The target is a bacterial DUF3892 domain-containing protein, possibly just one domain of it.

Target sequence: MADVQVTCINKPHRDSKHESITHLGGTTWRWPRQDVVDSINAKTNTFYTLVDGKRANVGVVDGPNGQYLRTYADGVWNDNLLALPECSA

Starting nanobody, numbered sequentially along the chain: EVQLVESGGGLVQPGGSLRLSCAASGFTIIGSNMAWFRQAPGKEREGVSGIGTDVGLTYYADSVKGRFTISSDNAKNTVYLQMNSLRPEDTAVYYCARAPEGQKYPSFRIGFDYWGKGTLVTVSS

Computed backbone of the complex, before any changes:
Amino acid sequence: MADVQVTCINKPHRDSKHESITHLGGTTWRWPRQDVVDSINAKTNTFYTLVDGKRANVGVVDGPNGQYLRTYADGVWNDNLLALPECSA
Amino acid sequence: EVQLVESGGGLVQPGGSLRLSCAASGFTIIGSNMAWFRQAPGKEREGVSGIGTDVGLTYYADSVKGRFTISSDNAKNTVYLQMNSLRPEDTAVYYCARAPEGQKYPSFRIGFDYWGKGTLVTVSS
Repeated sequence: MADVQVTCINKPHRDSKHESITHLGGTTWRWPRQDVVDSINAKTNTFYTLVDGKRANVGVVDGPNGQYLRTYADGVWNDNLLALPECSA
Repeated sequence: EVQLVESGGGLVQPGGSLRLSCAASGFTIIGSNMAWFRQAPGKEREGVSGIGTDVGLTYYADSVKGRFTISSDNAKNTVYLQMNSLRPEDTAVYYCARAPEGQKYPSFRIGFDYWGKGTLVTVSS
């Protein structure tokens, strides 16, 4: 099981919310949101962000339109995924 | 020249364990997307497990999750597949494969450009 840093996301628009994130990635990888959700639920990998030197874990959230991802630290959800740059093509 | 050489196959009883090795030469596995596939007689080749060796991202077919573990040893330029709780349906020739350079989507659905010759795993009483 790897503990993988997420350094970029893809979403339709810069103002899009967490539910609209389509992909998560890093320098050498990019996965559709559902693959990250499945990996967390199956405990095959864990994912985190580092924003301003602070780690936050990526967790699965059940929303009205399906599961999506958010970060949390110290038991509190936050918006660190939305702070990441777009993954390059 | 890129080469992938699998080893560690053999005959094992149901519930047993084997560890497969894939020794790579002609390239460094660091930063590569490596995978294990298998093919049983009369069946299509299917993905088993893959690893992005830069960050260690791993993925597995549903049929092997919880039983198989992929890993790499970058110093030895080798990828491993630890197979536990083996079942007769795991019987197959197991192949090591490398994804094309620059592929950022580690998945069984991408085309792999180099393949080993395979190592036979037989799970039988």

Nothing here is measured in a lab: the structures are computed, and each effect is judged from the predicted interface.

## Mutant 1: p.Tyr59Gly

Tyr59, in the binder's CDR2 loop, lies against target Trp31. Replacing it with glycine is predicted to impair binding. The model can no longer place the nanobody with confidence, perhaps because an aromatic partner for Trp31 is gone.

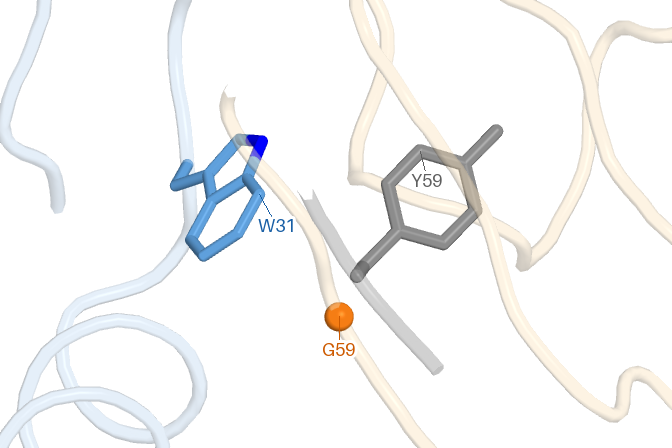
p.Tyr59Gly beside target Trp31, with the old side chain in gray, the new in orange and the target in blue. Each close-up shows one of several predicted models, with close polar atoms joined by dashes; the text goes by what most predictions agree on, which may be fewer bonds.

## Mutant 2: p.Tyr105Leu

In CDR3, Tyr105 rests on target Arg30, Trp31 and Pro32 and hydrogen-bonds to Asp35. Leucine leaves predicted binding about the same. It only grazes Arg30 and Pro32, and binder Lys104 and Pro106 lose backbone hydrogen bonds, although Pro106 gains contact with target Asp35. The tyrosine's hydrogen bond seems dispensable. The starting design remains the template on which changes are made.

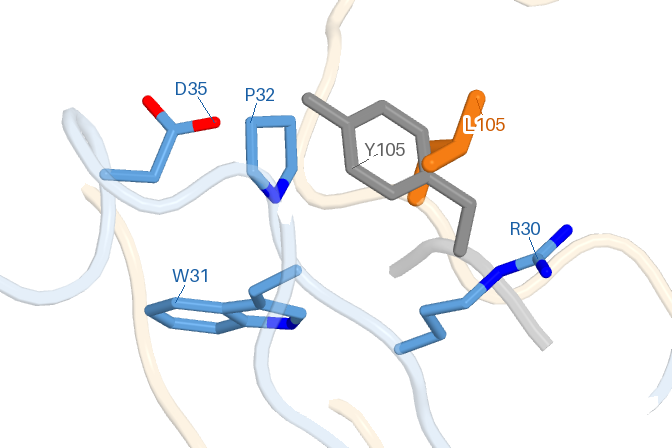
p.Tyr105Leu with target Arg30, Trp31, Pro32 and Asp35.

## Mutant 3: p.Gly56Ala

Gly56 of CDR2 brushes target Ala2 and Asn45. With alanine here, the nanobody is less likely to bind, by the model. No reliable pose emerges. Glycine permits backbone angles that other residues resist, and this loop may need them.

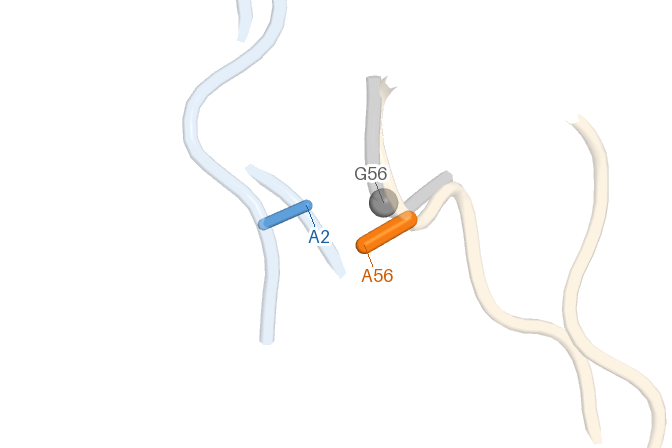
p.Gly56Ala near target Ala2.

## Mutant 4: p.Leu57Phe

CDR2's Leu57 nestles among target Val4, Trp29, Trp31 and Phe47, a hydrophobic patch formed by strand residues. Phenylalanine is predicted to impair binding severely. The pose becomes uncertain, suggesting that a rigid ring fits poorly where leucine sits.

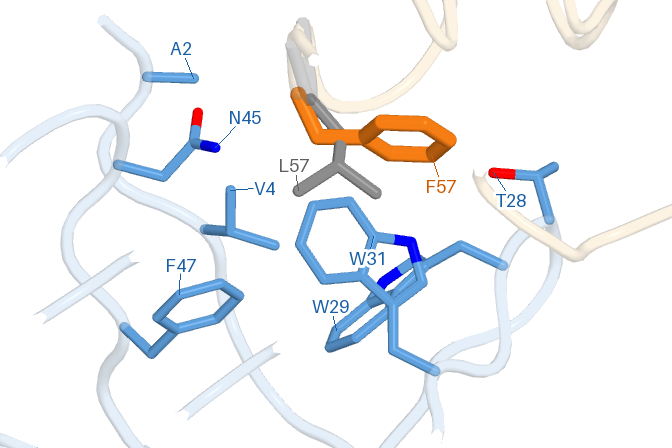
p.Leu57Phe among target Val4, Trp29, Trp31 and Phe47.

## Mutant 5: p.Val55Met

Val55, also in CDR2, lightly touches target Ala2, Val4, Thr28 and Trp29. By the model, methionine makes binding less likely. There is no dependable pose to inspect, but the longer side chain may crowd the patch's edge.

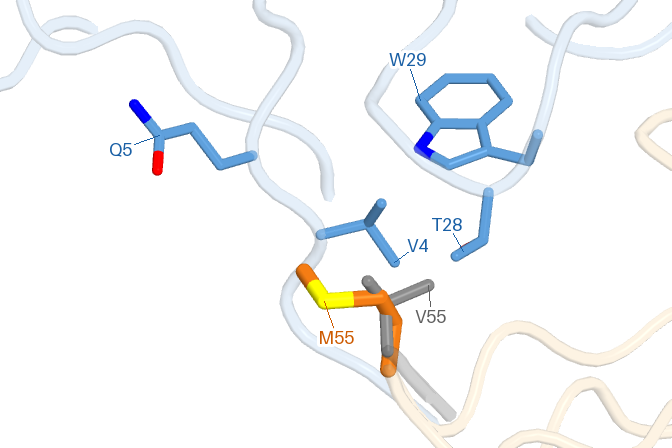
p.Val55Met near target Val4, Thr28 and Trp29.

## Mutant 6: p.Thr58Ala

Thr58 in CDR2 hydrogen-bonds to a target loop, reaching the backbone of Thr44 with its side chain and Asn45 with both side chain and backbone. Alanine is predicted to improve binding greatly, and this mutant becomes the template.

Of those bonds, only the one from the binder's backbone to Asn45 survives. In CDR3, Lys104 gains a hydrogen bond to the backbone of target Thr27 and packs against Arg30, while Pro106 trades its hydrogen bond to Trp31 for contact with Pro32. The smaller residue may let the whole nanobody settle better. A hydrogen bond is not automatically worth keeping, since polar groups must give up water to form it.

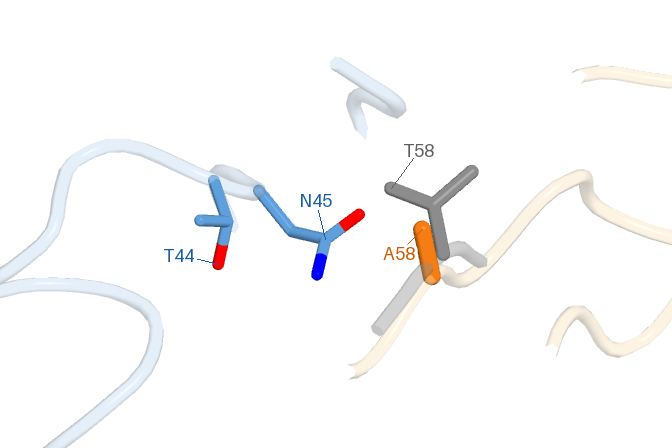
p.Thr58Ala beside target Thr44 and Asn45.

## Mutant 7: p.Asp54Ser

Asp54 of CDR2 both touches and hydrogen-bonds to Thr28, in a target loop. The serine mutant is far less likely to bind, by the model. Ser54 keeps the contact but not the bond, possibly because it is too short. Binder Leu57 also leaves target Val4, and Lys104 lets go of Thr27 and its packing on Arg30.

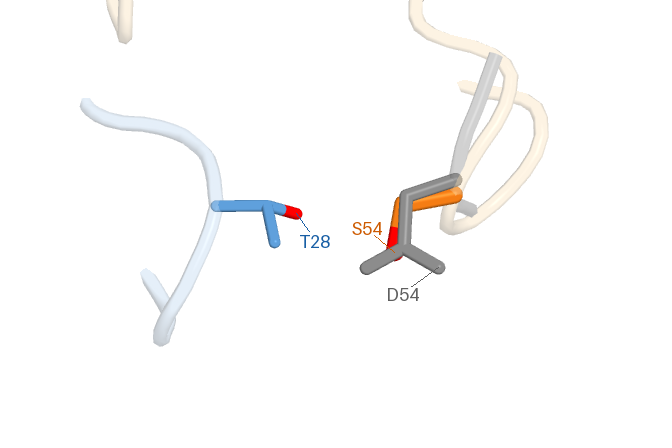
p.Asp54Ser beside target Thr28.

## Mutant 8: p.Pro106Lys

In the template, CDR3's Pro106 sits against target Trp31, Pro32 and the helix residue Asp35. The model predicts that lysine strongly impairs binding. Only the Trp31 contact remains, and no salt bridge forms with Asp35. A flexible, charged chain is probably a poor substitute for a compact ring that stiffens the loop.

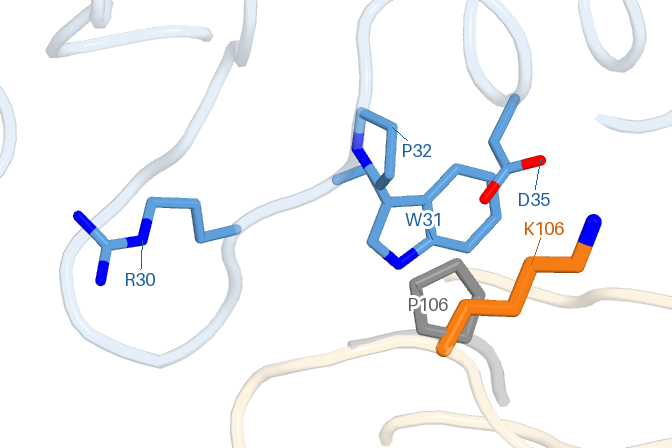
p.Pro106Lys with target Trp31, Pro32 and Asp35.

## Mutant 9: p.Tyr105Gln

Since Ala58 was introduced, binder Tyr105 leans mainly on target Arg30. Glutamine lowers the modelled likelihood of binding. It merely skims Arg30 and Pro32, and its neighbours Lys104 and Pro106 lose packing on those same target residues. Leucine was tolerated, albeit on the earlier template, so hydrophobic bulk may matter more here than the ring itself.

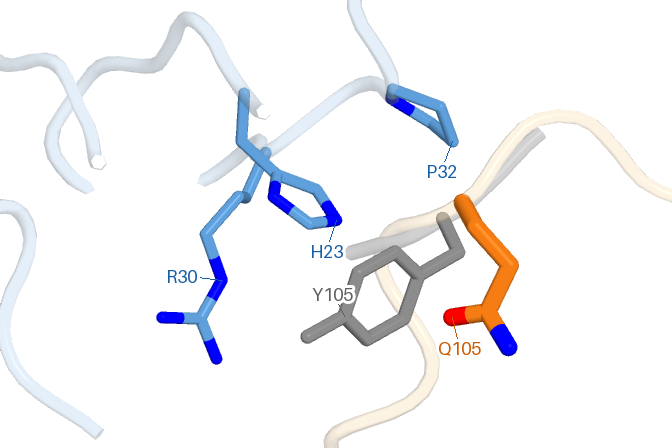
p.Tyr105Gln near target His23, Arg30 and Pro32.

## Mutant 10: p.Leu57Ile

Binder Leu57 now contacts target Asn45 as well as Val4, Trp29, Trp31 and Phe47. Its isomer isoleucine is predicted to impair binding. Ile57 holds the hydrophobic patch but misses Asn45, and binder Pro106 slips off target Pro32 and Asp35. Together with phenylalanine, this suggests that the site selects for shape, down to where the side chain branches.

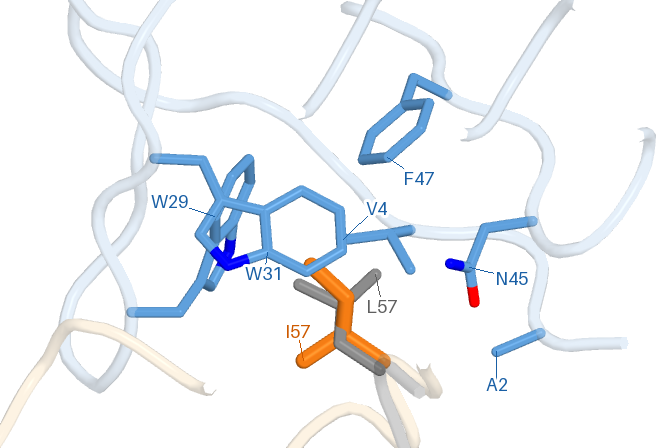
p.Leu57Ile among target Val4, Trp29, Trp31, Asn45 and Phe47.

## Mutant 11: p.Pro106Ala

Alanine replaces the CDR3 proline that meets target Trp31, Pro32 and Asp35. The result is less likely to bind, by the model. Ala106 reaches only Trp31. Even a small, uncharged residue falls short, which points to proline's ring or rigidity.

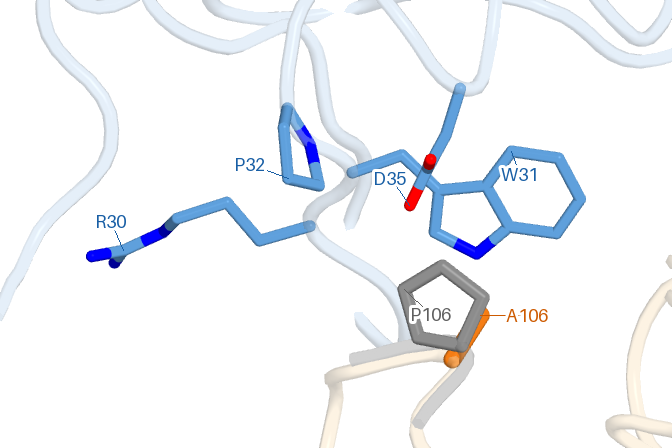
p.Pro106Ala with target Trp31, Pro32 and Asp35.

## Mutant 12: p.Pro106Glu

Here the same proline, lying on target Trp31, Pro32 and Asp35, becomes glutamate. Predicted binding is heavily impaired. Glu106 hardly reaches Arg30 and Trp31. Binder Lys104 and Tyr105 lose packing on Arg30, and Lys104 swaps its hydrogen bond from target Thr27 to Ser88. Repulsion from Asp35 could contribute, but lysine also fares badly, so a long, charged side chain of either sign seems unsuitable.

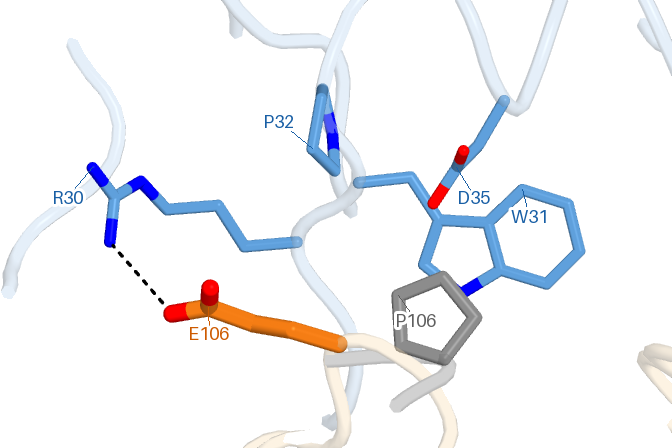
p.Pro106Glu with target Arg30, Trp31 and Asp35.

## Mutant 13: p.Asn33Thr

Asn33, in CDR1, has no lasting contact with the target. Threonine there is predicted to impair binding. It makes no lasting contact either, though binder Lys104 loses its packing on target Arg30. That loss recurs across many mutants, and the contacts leave this result unexplained.

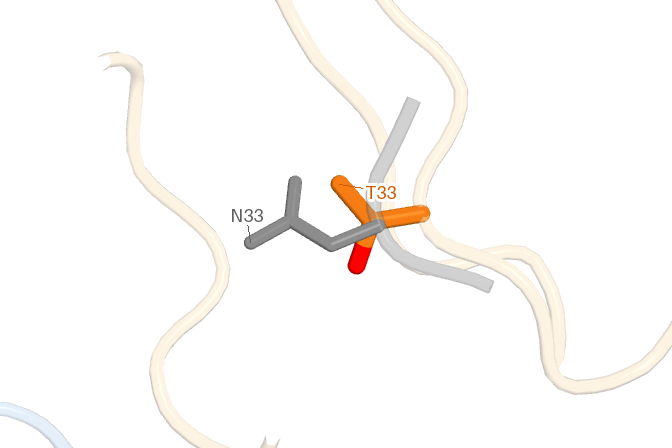
p.Asn33Thr, with no target residue close enough to draw.

## Mutant 14: p.Gly56Phe

Binder Gly56 makes only glancing contact with target Ala2 and Asn45. With phenylalanine, the model finds binding much less likely. The ring adds no real packing, while binder Pro106 loses target Pro32 and Asp35. As with alanine, a side chain here may distort CDR2.

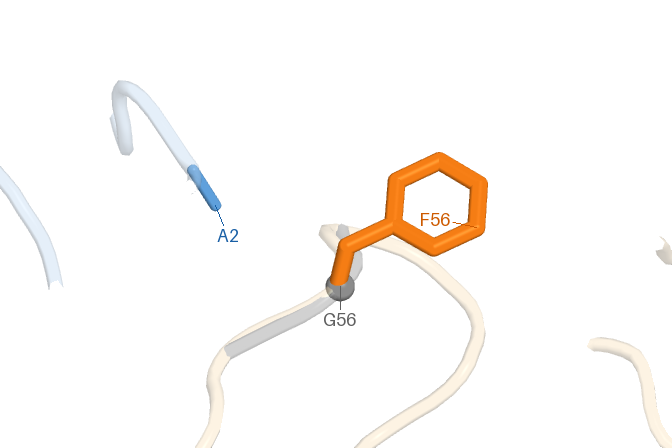
p.Gly56Phe near target Ala2.

## Mutant 15: p.Tyr59Asn

This change puts a small amide in place of the CDR2 ring on target Trp31. It is predicted to impair binding markedly. Asn59 still touches Trp31, but CDR3 shifts: Tyr105 gains target Trp31 and Pro32 as Pro106 loses Pro32 and Asp35. Neither glycine nor asparagine replaces tyrosine, so its broad aromatic face probably matters.

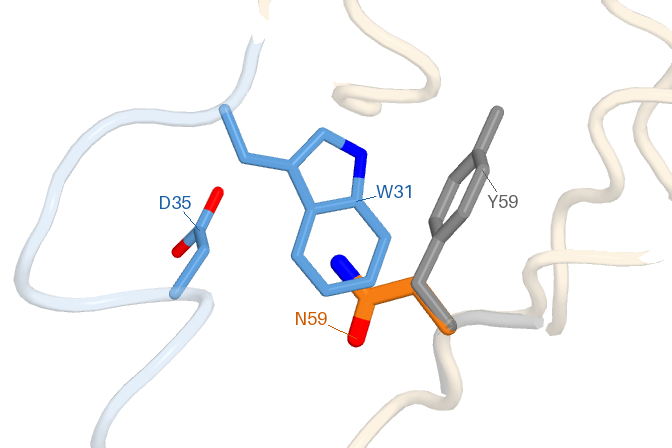
p.Tyr59Asn with target Trp31 and Asp35.

## Mutant 16: p.Pro106Ser

Serine takes over from binder Pro106 and its contacts with target Trp31, Pro32 and Asp35. Binding becomes less likely, by the model. Ser106 touches and hydrogen-bonds to Trp31 but loses the other contacts. Small residues apparently cost less here than long, charged ones, yet none tried matches proline.

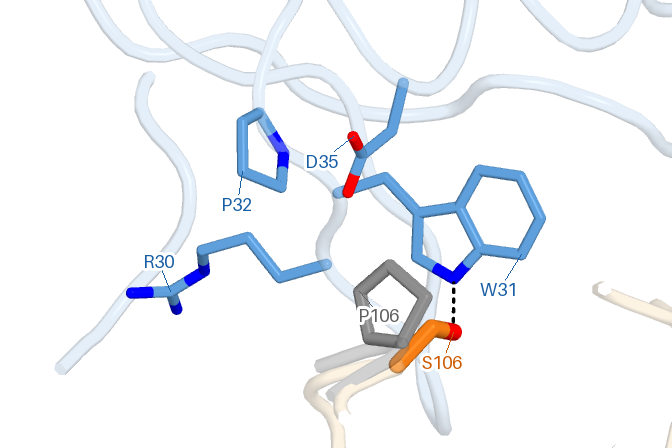
p.Pro106Ser with target Trp31, Pro32 and Asp35.

## Mutant 17: p.Asp54Gly

Glycine removes the CDR2 side chain that hydrogen-bonds to target Thr28. The predicted impairment of binding is large. Gly54 scarcely meets Thr28, and binder Lys104 loses its bond to target Thr27 and sits near the like charge of Arg30. Both replacements of Asp54 break the Thr28 and Thr27 bonds, so the aspartate may anchor this end of the interface.

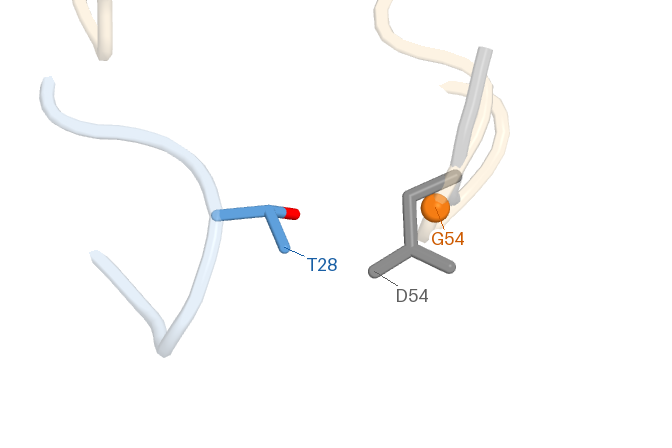
p.Asp54Gly beside target Thr28.

## Mutant 18: p.Gly52Tyr

Gly52 in CDR2 makes no steady contact with the target. The tyrosine mutant is far more likely to bind, by the model, and becomes the template.

Tyr52 lies against target Thr28, Trp29 and Trp31 and hydrogen-bonds to Trp31, while contact with target Pro32 passes from binder Pro106 to Tyr105. The ring appears to fill empty space beside the tryptophans. Unlike Gly56, this glycine seems to mark room for a large side chain.

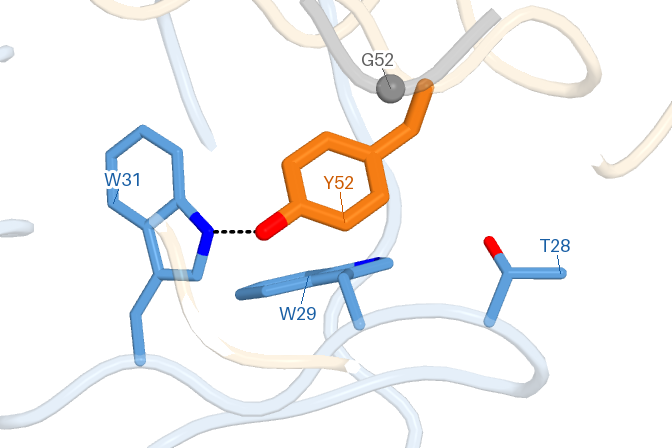
p.Gly52Tyr with target Thr28, Trp29 and Trp31.

## Mutant 19: p.Tyr52Met

Methionine replaces the new binder tyrosine, which spans target Thr28, Trp29 and Trp31. Relative to the template, it is predicted to impair binding. Met52 keeps both tryptophans but lacks the Thr28 contact and the hydrogen bond, and binder Tyr105 leaves target Arg30. Tyrosine's advantage could lie in its ring, its hydroxyl or both.

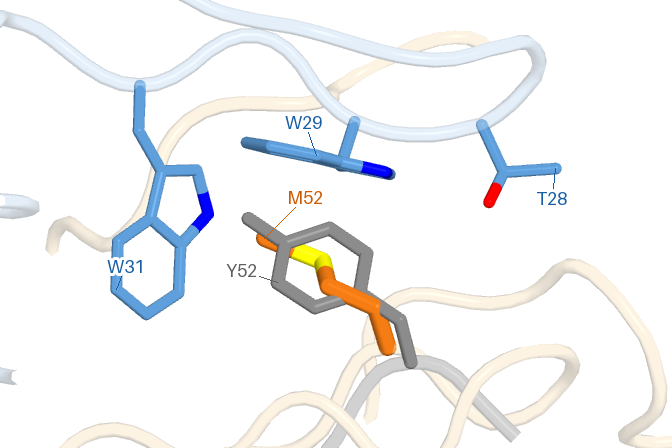
p.Tyr52Met with target Thr28, Trp29 and Trp31.

## The resulting design

The best design carries p.Gly52Tyr + p.Thr58Ala. Its modelled interface is confident, and it is predicted to bind far better than the starting nanobody.

Final sequence: EVQLVESGGGLVQPGGSLRLSCAASGFTIIGSNMAWFRQAPGKEREGVSGIYTDVGLAYYADSVKGRFTISSDNAKNTVYLQMNSLRPEDTAVYYCARAPEGQKYPSFRIGFDYWGKGTLVTVSS

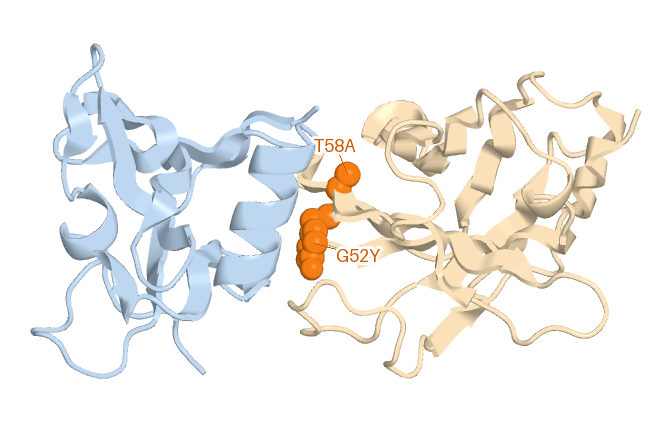
The final complex, with the target in pale blue, the binder in pale orange and the changed side chains as orange spheres.

## What this target wants

The predictions favor a binder that covers target Trp29 and Trp31 and the adjoining Val4 and Phe47 with well-fitted hydrophobic side chains. CDR2 does most of this, with tyrosine at 52 and 59 and leucine at 57. At the edges, the model prefers binder Asp54 bonded to target Thr28, and a small Ala58 whose backbone holds target Asn45.

In CDR3, the favored arrangement has Lys104, which was never varied, running along target Thr27 to Arg30. A bulky, largely hydrophobic residue at 105 sits by Arg30 and Pro32, and proline at 106 rests against Trp31 and Asp35.

The predictions argue against lengthening binder Val55, adding a side chain at Gly56, reshaping Leu57, shrinking Asp54 or Tyr59, and putting glutamine at 105 or threonine at 33. They also disfavor replacing Pro106, especially with a charged residue.